The starting design is an 88-residue helical minibinder that rests its first two helices and the loop between them against a mostly helical surface of its target, 26S proteasome non-ATPase regulatory subunit 3 from flowering plants (possibly one domain of it).

Target: MTQDVEMKEQPAPSNSVPSSSPSTLHHLKEIASLIETGAYDREARRILRAIRLTMALRRKLKASVLSSFLSFALTPGSEAFTRLSSYLPKEDENEMEVDTATSTAQPPAKHSLPELEIYCYLLVLIFLIDQKKYDEAKACSSASIARLKNLNRRTLDVLAARLYLYYSLCYELTGTLSEIRSNLLALHRIATLRHDELGQETLLNLLLRNYLHYNLYDQAEKLRSKAPRFEAHSNQQVSHGLLLSFSLNCKFHS

Starting design: SSEMEEELRKILRPVFKELAENPEDVNFDFQLLPEEVQDMIIRVLRKSPELREQFRELVKRYPEFAENKIIARIIREVFGGLEELLRQ

A model of the two together, with the target as the first chain:
């Protein structure tokens, strides 16, 4: 008969286990290195890859892991560190690990890398959304948007576009989406002036979604009719834009 | 309408292709999608073996898609459930 216990290899006692699998914290530190090198080399593709790797880890994110990562990635006492730490459970002091496994990652970066700071906002924001802590998520997303306005770096465009999506999502999930419409319009004007095509496309889709949510079809059509044609579609936008445009066609094809 | 369903059929092919490459986007594409559009997606998938297979491949590759409420509805209405989808 099949021996179910034998299908599982010998449970490894700690003495015979090879090096443990990399922890979620270890993977986050590798992502931080990817962001740092992408920022230094001005290579947005590395930062895009960092976001994709983050989404693969998303289900494994826990408050203790995030607290440890914030301590690694941000300057203690900085505004970002204080703000983002406040969204996490208070038990992070007991989980302030002196973990030799995490020492294989590069030491905390030379300071104040904006790309890593913004990445920390994104990471905590995703966690808050997944924990259904929407009030905190709205506050975190708004703070990240405010922080982005003070930065002018093209390597941030990929992170910013992702933050815009989650910013809009937080307000949509809480039924308060109209509150951000004017800010989305302002952000779109800024993206236009900076020639940020990814941000322009992302924000146009989010504005269209905002108008459709409130049955403001005339405004949605005016926006769509004036939108430039984006030749280099981001994977973040293609599916979203197609379905939104189709939804508008359904409502506007009288 | 039959004309709108044909347009949607043409849209869904690239939508599923992009989701295969960017699975994190599922919660923007299929979050809070109007129920009328959901109904059309279901009807289009029922009529198109190509699109059904494309969608099945997505869900097999990314089982976490089933956590999305709209995707879960599509799986239920078109395939009879997640386990039935995966058994084929």
């Amino acid at each position: 008969m099949t021996q179910d216990v034998e299908m599982k290899e010998q449970p490894a006692p700690s003495n015979s286990v090879p090096s443990s699998s990399p922890s979620t914290l270890h993977h986050l530190k590798e992502i931080a290195s990817l962001i740092e090198t992408g920022a230094y080399d001005r290579e947005a593709r590395r930062i895009l890859r960092a976001i994709r790797l983050t989404m693969a880890l998303r289900r494994k994110l826990k408050a203790s892991v995030l607290s440890s990562f914030l301590s690694f990635a941000l300057t203690p006492g900085s505004e970002a560190f204080t703000r983002l730490s406040s969204y996490l459970p208070k038990e992070d002091e007991n989980e302030m690990e002196v973990d030799t496994a995490t020492s294989t990652a590069q030491p905390p970066a030379k300071h104040s890398l904006p790309e890593l700071e913004i990445y920390c906002y994104l990471l905590v924001l995703i966690f808050l959304i997944d924990q259904k802590k929407y009030d905190e998520a709205k506050a975190c997303s708004s703070a990240s948007i405010a922080r982005l306005k003070n930065l002018n770096r093209r390597t941030l465009d990929v992170l910013a576009a992702r933050l815009y999506l989650y910013y809009s999502l937080c307000y949509e999930l809480t039924g308060t989406l109209s509150e951000i419409r004017s800010n989305l319009l302002a952000l779109h004007r800024i993206a236009t002036l900076r020639h940020d095509e990814l941000g322009q496309e992302t924000l146009l889709n989010l504005l269209l979604r905002n108008y459709l949510h409130y049955n403001l079809y005339d405004q949605a059509e005016k926006l769509r009719s004036k939108a430039p044609r984006f030749e280099a579609h981001s994977n973040q936008q293609v599916s979203h834009g197609l379905l939104l445009s189709f939804s508008l066609n359904c409502k506007f094809h009288s | 309408s039959s004309e709108m369903e044909e347009e949607l059929r043409k849209i869904l092919r690239p939508v599923f292709k992009e989701l295969a490459e960017n699975p994190e986007d599922v919660n923007f594409d299929f979050q809070l999608l109007p129920e009328e559009v959901q109904d059309m997606i279901i009807r289009v998938l029922r009529k198109s073996p190509e699109l059904r297979e494309q969608f099945r491949e997505l869900v097999k590759r990314y089982p976490e898609f089933a956590e999305n409420k709209i995707i879960a509805r599509i799986i239920r209405e078109v395939f009879g459930g997640l386990e039935e989808l995966l058994r084929q």

In the binder's first helix, Met4, Glu7, Leu8 and Ile11 gather around target Phe246, joined by Val37 and Met40 from the second. In the binder's loop, Phe28 lies against target Leu165, Tyr166 and Leu169. All structures and binding changes here come from computational prediction, with nothing measured at the bench. Each design is compared with the template, the best design so far.

Leu8→Arg, in the first helix, is predicted to be tolerated, without benefit. Arginine keeps leucine's contact with target Phe246 and adds a hydrogen bond to target Asn249. Binder Met4 and Glu7 come away from Phe246, however, which may cancel the new contacts. The template stays.

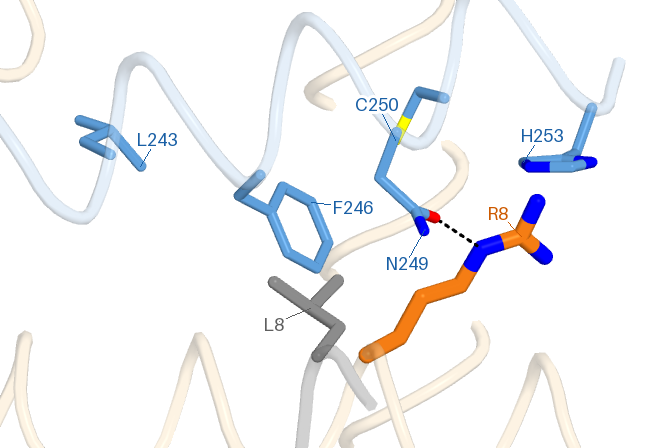
Leu8→Arg beside target Phe246 and Asn249, with the old side chain gray, the new one orange and target residues blue. In every panel, a dashed line is a polar contact in that particular model; the text goes by what most predictions agree on, which may be fewer bonds.

Leu19→Arg leaves predicted binding about level and is not kept. This first-helix leucine has no stable target contact, and arginine only grazes target Gln236 and Ser239, probably too lightly to matter.

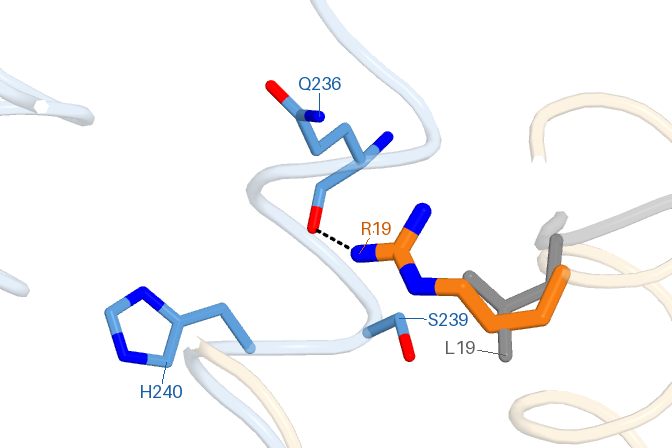
Leu19→Arg near target Gln236, Ser239 and His240.

Glu18→Ser/Val37→Trp is predicted to bind more weakly. Serine settles against target Ser239, which glutamate only brushed. In the second helix, tryptophan adds target Leu243 to valine's partners, Phe246 and Ser247, but binder Met4 and Met40 both lose Phe246. The bulky ring may disturb its neighbours' packing, though either substitution could be responsible.

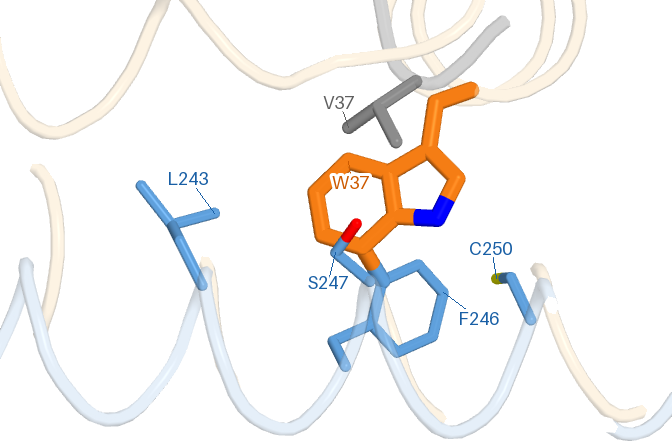
Val37→Trp among target Leu243, Phe246, Ser247 and Cys250.

With Glu18→Trp/Phe28→His, the modelled interaction gets weaker. Tryptophan reaches target Gln236 and Gln237. Histidine retains the loop's backbone hydrogen bond to target Arg209 and its contact with Leu165, but exchanges target Tyr166 and Leu169 for His240. A smaller, more polar ring plausibly suits this largely hydrophobic patch less well, although its effect is not isolated.

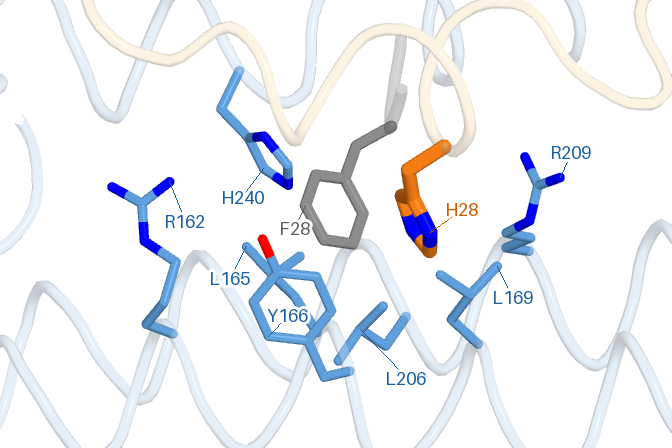
Phe28→His with target Leu165, Tyr166, Leu169, Arg209 and His240.

Gln31→Phe/Leu32→Lys is predicted to bind far more tightly. Where the loop's glutamine only skimmed target Leu169, Leu173 and Arg209, phenylalanine rests against all three and Glu172. Lysine touches target Glu172 as leucine did, and binder Glu18 gains hydrogen bonds to target Ser239. An aromatic ring covering leucines and an arginine side chain is an appealing explanation, but the gain belongs to the pair. Both enter the template.

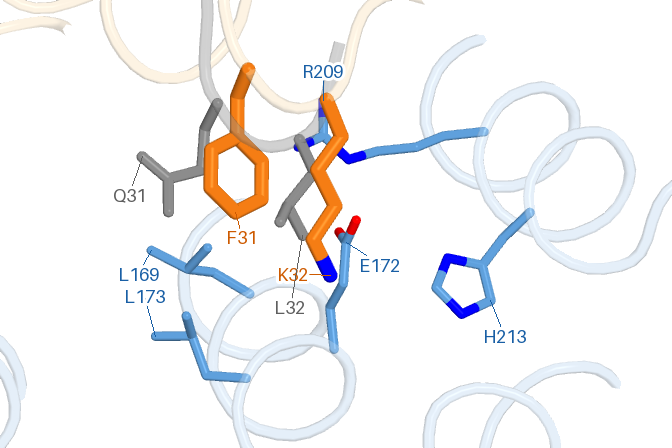
Gln31→Phe/Leu32→Lys beside target Leu169, Glu172, Leu173 and Arg209.

Val15→Met, in the first helix, gives a predicted gain and is carried forward. Valine touched target Ser239 and Leu243, whereas methionine keeps only Leu243, so its own contacts do not explain the result. The longer, flexible side chain may let the binder settle differently: binder Ile11 now reaches Leu243 too, and binder Glu24 meets target Arg58 and Arg59, while some other contacts lapse.

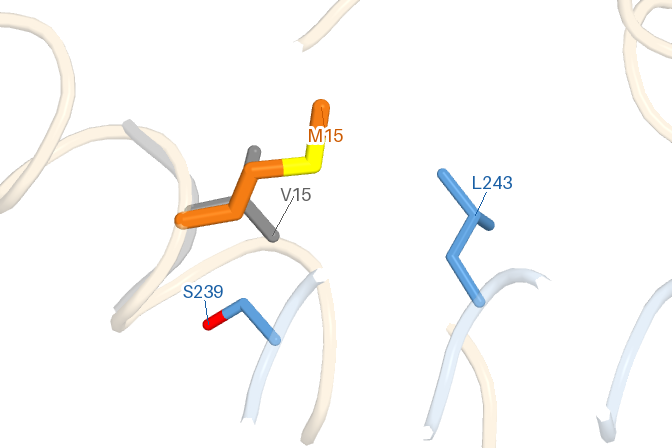
Val15→Met near target Ser239 and Leu243, with the old binder laid onto the new pose.

Phe28→Tyr makes little difference to the modelled interaction. The added hydroxyl allows hydrogen bonding, and this loop residue now bonds to target Gln237 and His240, but it leaves target Leu169 and Leu206. Polar gains seem to balance hydrophobic losses, and the template keeps phenylalanine.

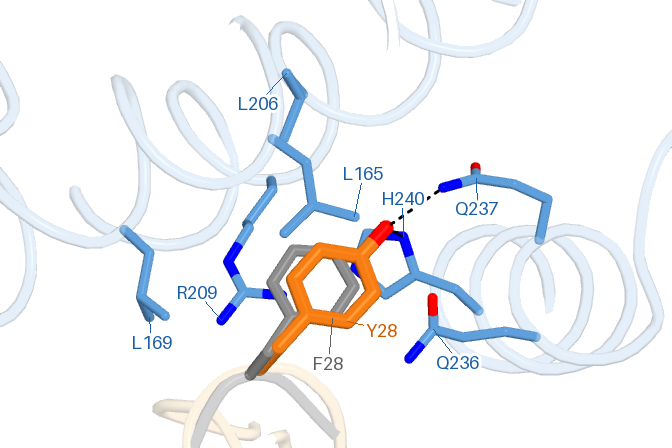
Phe28→Tyr among target Leu169, Leu206, Gln237 and His240.

Met4→Val/Ile11→Leu, both in the first helix, brings a large predicted loss. Leucine keeps isoleucine's target partners, Leu242, Leu243 and Phe246. The shorter valine holds target Phe246 but no longer reaches Cys250, and binder Glu18 loses its hydrogen bonds to target Gln236 and Ser239. Reduced reach at position 4 or altered shape at 11 could unsettle the helix.

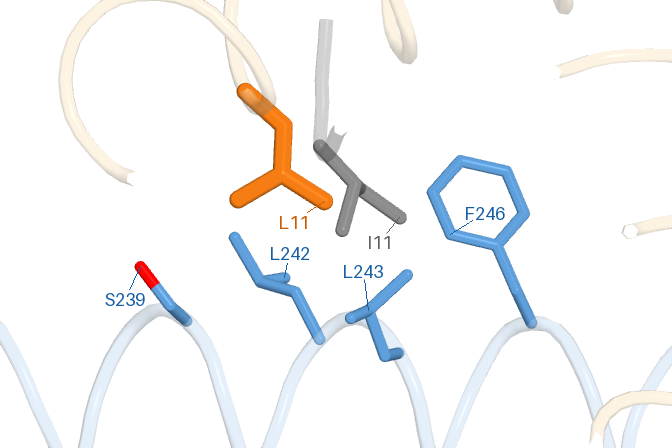
Ile11→Leu against target Leu242, Leu243 and Phe246.

Pro23→Tyr/Lys32→Tyr is predicted to be very damaging. Either residue at loop position 23 only brushes target Arg59. In the current template, binder Lys32 hydrogen-bonds to the backbone of target His213; tyrosine lies against His213 and Arg209 without that bond. Losing it, or losing proline's restraint on the loop, could account for the drop.

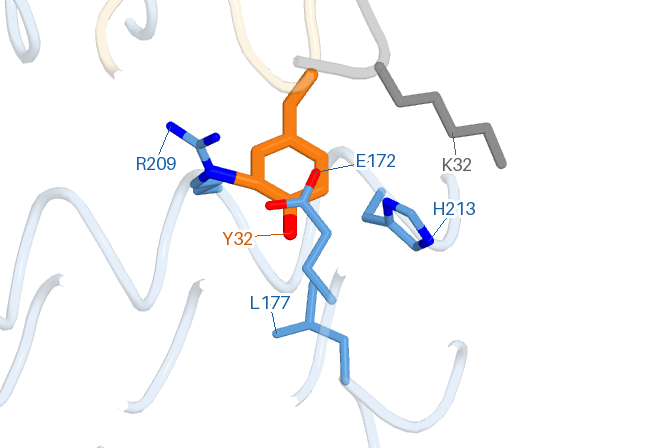
Lys32→Tyr beside target Arg209 and His213.

For Phe31→Thr/Glu67→Gln, predicted binding is much weaker. The template's Phe31 now sits against target Arg209, Leu243 and Leu244, while the small threonine scarcely reaches the target. In the fourth helix, neutral glutamine gives up glutamate's salt bridge to target Lys132. Hydrophobic packing and a charge pair disappear together, so their shares cannot be separated.

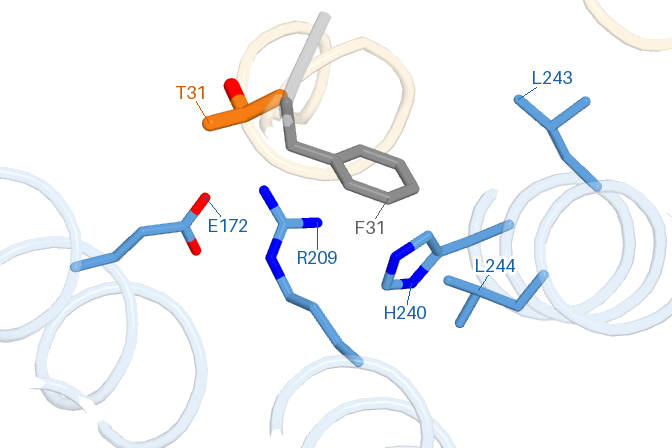
Phe31→Thr with target Glu172, Arg209, Leu243 and Leu244.

Glu24→Arg/Phe31→Glu weakens the modelled interaction greatly. In the loop, Glu24 formed a salt bridge with target Arg59; arginine brings a like charge toward target Arg58 and Arg59 and makes only glancing contacts. Glutamate at 31 finds no stable partner where phenylalanine covered target leucines. Both charge repulsion and lost packing are plausible causes.

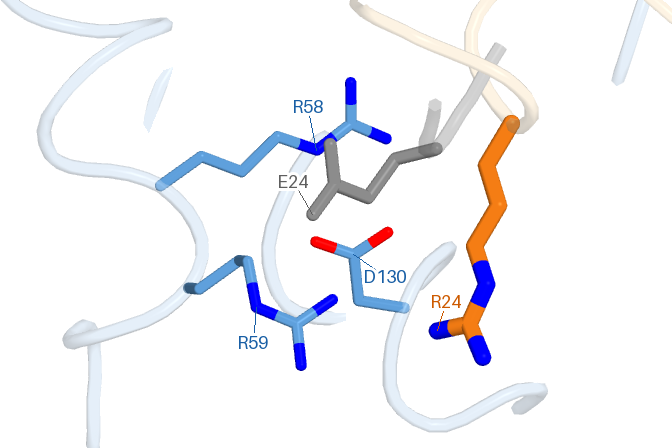
Glu24→Arg near target Arg58, Arg59 and Asp130.

Met4→Ile is predicted to bind far more weakly. Like valine earlier, isoleucine touches target Phe246 but misses Cys250, and farther away binder Glu24 loses its salt bridge to target Arg59. Because this substitution stands alone, it suggests that the start of the first helix needs methionine's long, unbranched shape as well as its hydrophobicity.

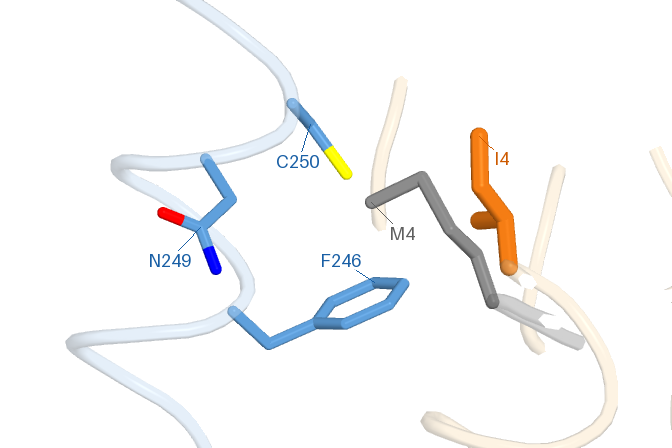
Met4→Ile beside target Phe246, Asn249 and Cys250.

Ala72→Lys is predicted to be neutral and is not adopted. Neither side chain at this fifth-helix position makes a lasting target contact, which probably explains the indifference.

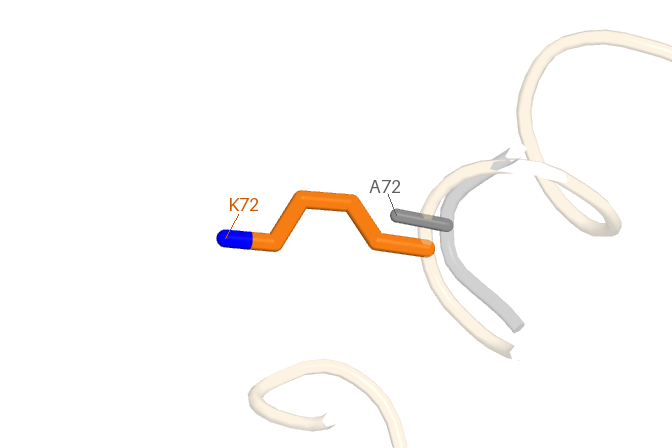
Ala72→Lys, with no target residue close enough to be drawn.

Glu18→Gln/Asn27→Asp produces a large predicted loss. Glutamine stays against target Asn235 but lacks glutamate's hydrogen bonds to target Ser239 and the Gln236 backbone, perhaps because an amide is a weaker acceptor than a carboxylate. Loop position 27 remains marginal to the interface, while binder Glu24 leaves target Arg58 and Arg59. The added negative charge in an already acidic loop may also contribute.

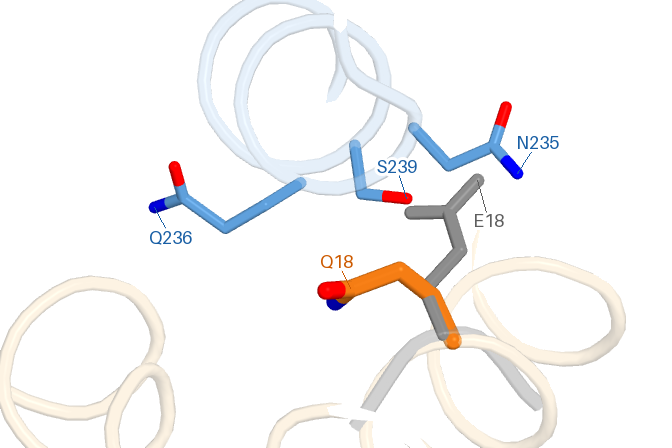
Glu18→Gln near target Asn235, Gln236 and Ser239, with the old binder laid onto the new pose.

With Glu7→Trp, predicted binding is essentially unchanged. This first-helix position still touches target Phe246 and adds Asn249, but binder Glu18 loses its bond to target Ser239, and binder Phe28 leaves target Leu206. These changes may offset one another, and the template stands.

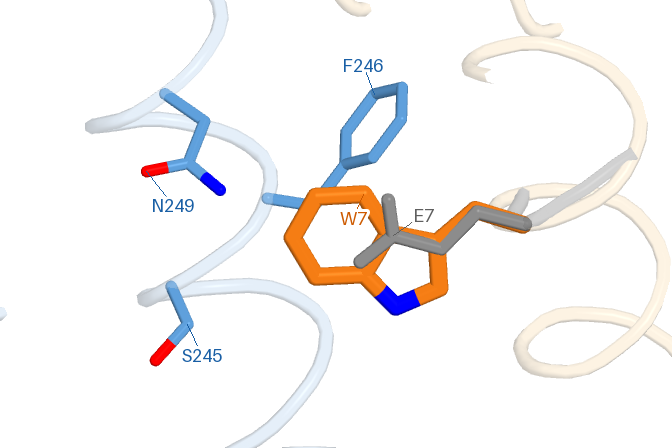
Glu7→Trp beside target Ser245, Phe246 and Asn249.

The best design overall carries Val15→Met/Gln31→Phe/Leu32→Lys. It is predicted to bind far more tightly than the starting design, with a confidently modelled interface.

Final design: SSEMEEELRKILRPMFKELAENPEDVNFDFFKLPEEVQDMIIRVLRKSPELREQFRELVKRYPEFAENKIIARIIREVFGGLEELLRQ

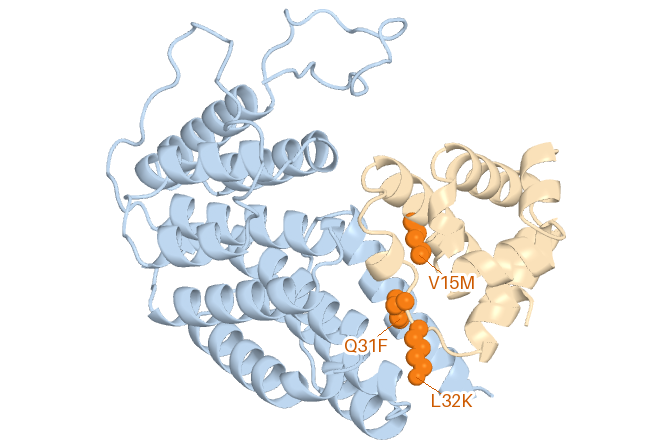
The final complex, with the target pale blue, the binder pale orange and the side chains from Val15→Met/Gln31→Phe/Leu32→Lys as orange spheres.

Against this target, the predictions favor a hydrophobic helical face over target Leu242, Leu243, Phe246 and Cys250, supplied by binder Met4, Leu8, Ile11, Met15, Val37 and Met40. Single substitutions support methionine over isoleucine at 4 and over valine at 15. In the binder's loop, the favored arrangement is two aromatic rings beside target Arg209: phenylalanine or tyrosine at 28, and phenylalanine at 31 together with lysine at 32. Acidic binder residues complete the interface, with Glu18 bonding to target Gln236 and Ser239, Glu24 pairing with target Arg59, and Glu67 with target Lys132, although these were only changed in double substitutions.

The predictions argue against β-branched residues at binder position 4. Less directly, they disfavor small or charged residues at 31, positive charge at 24, histidine at 28, tryptophan at 37, tyrosines at 23 and 32 together, and replacing Glu18. Larger side chains tried at 7, 8, 19 and 72 bring no predicted advantage.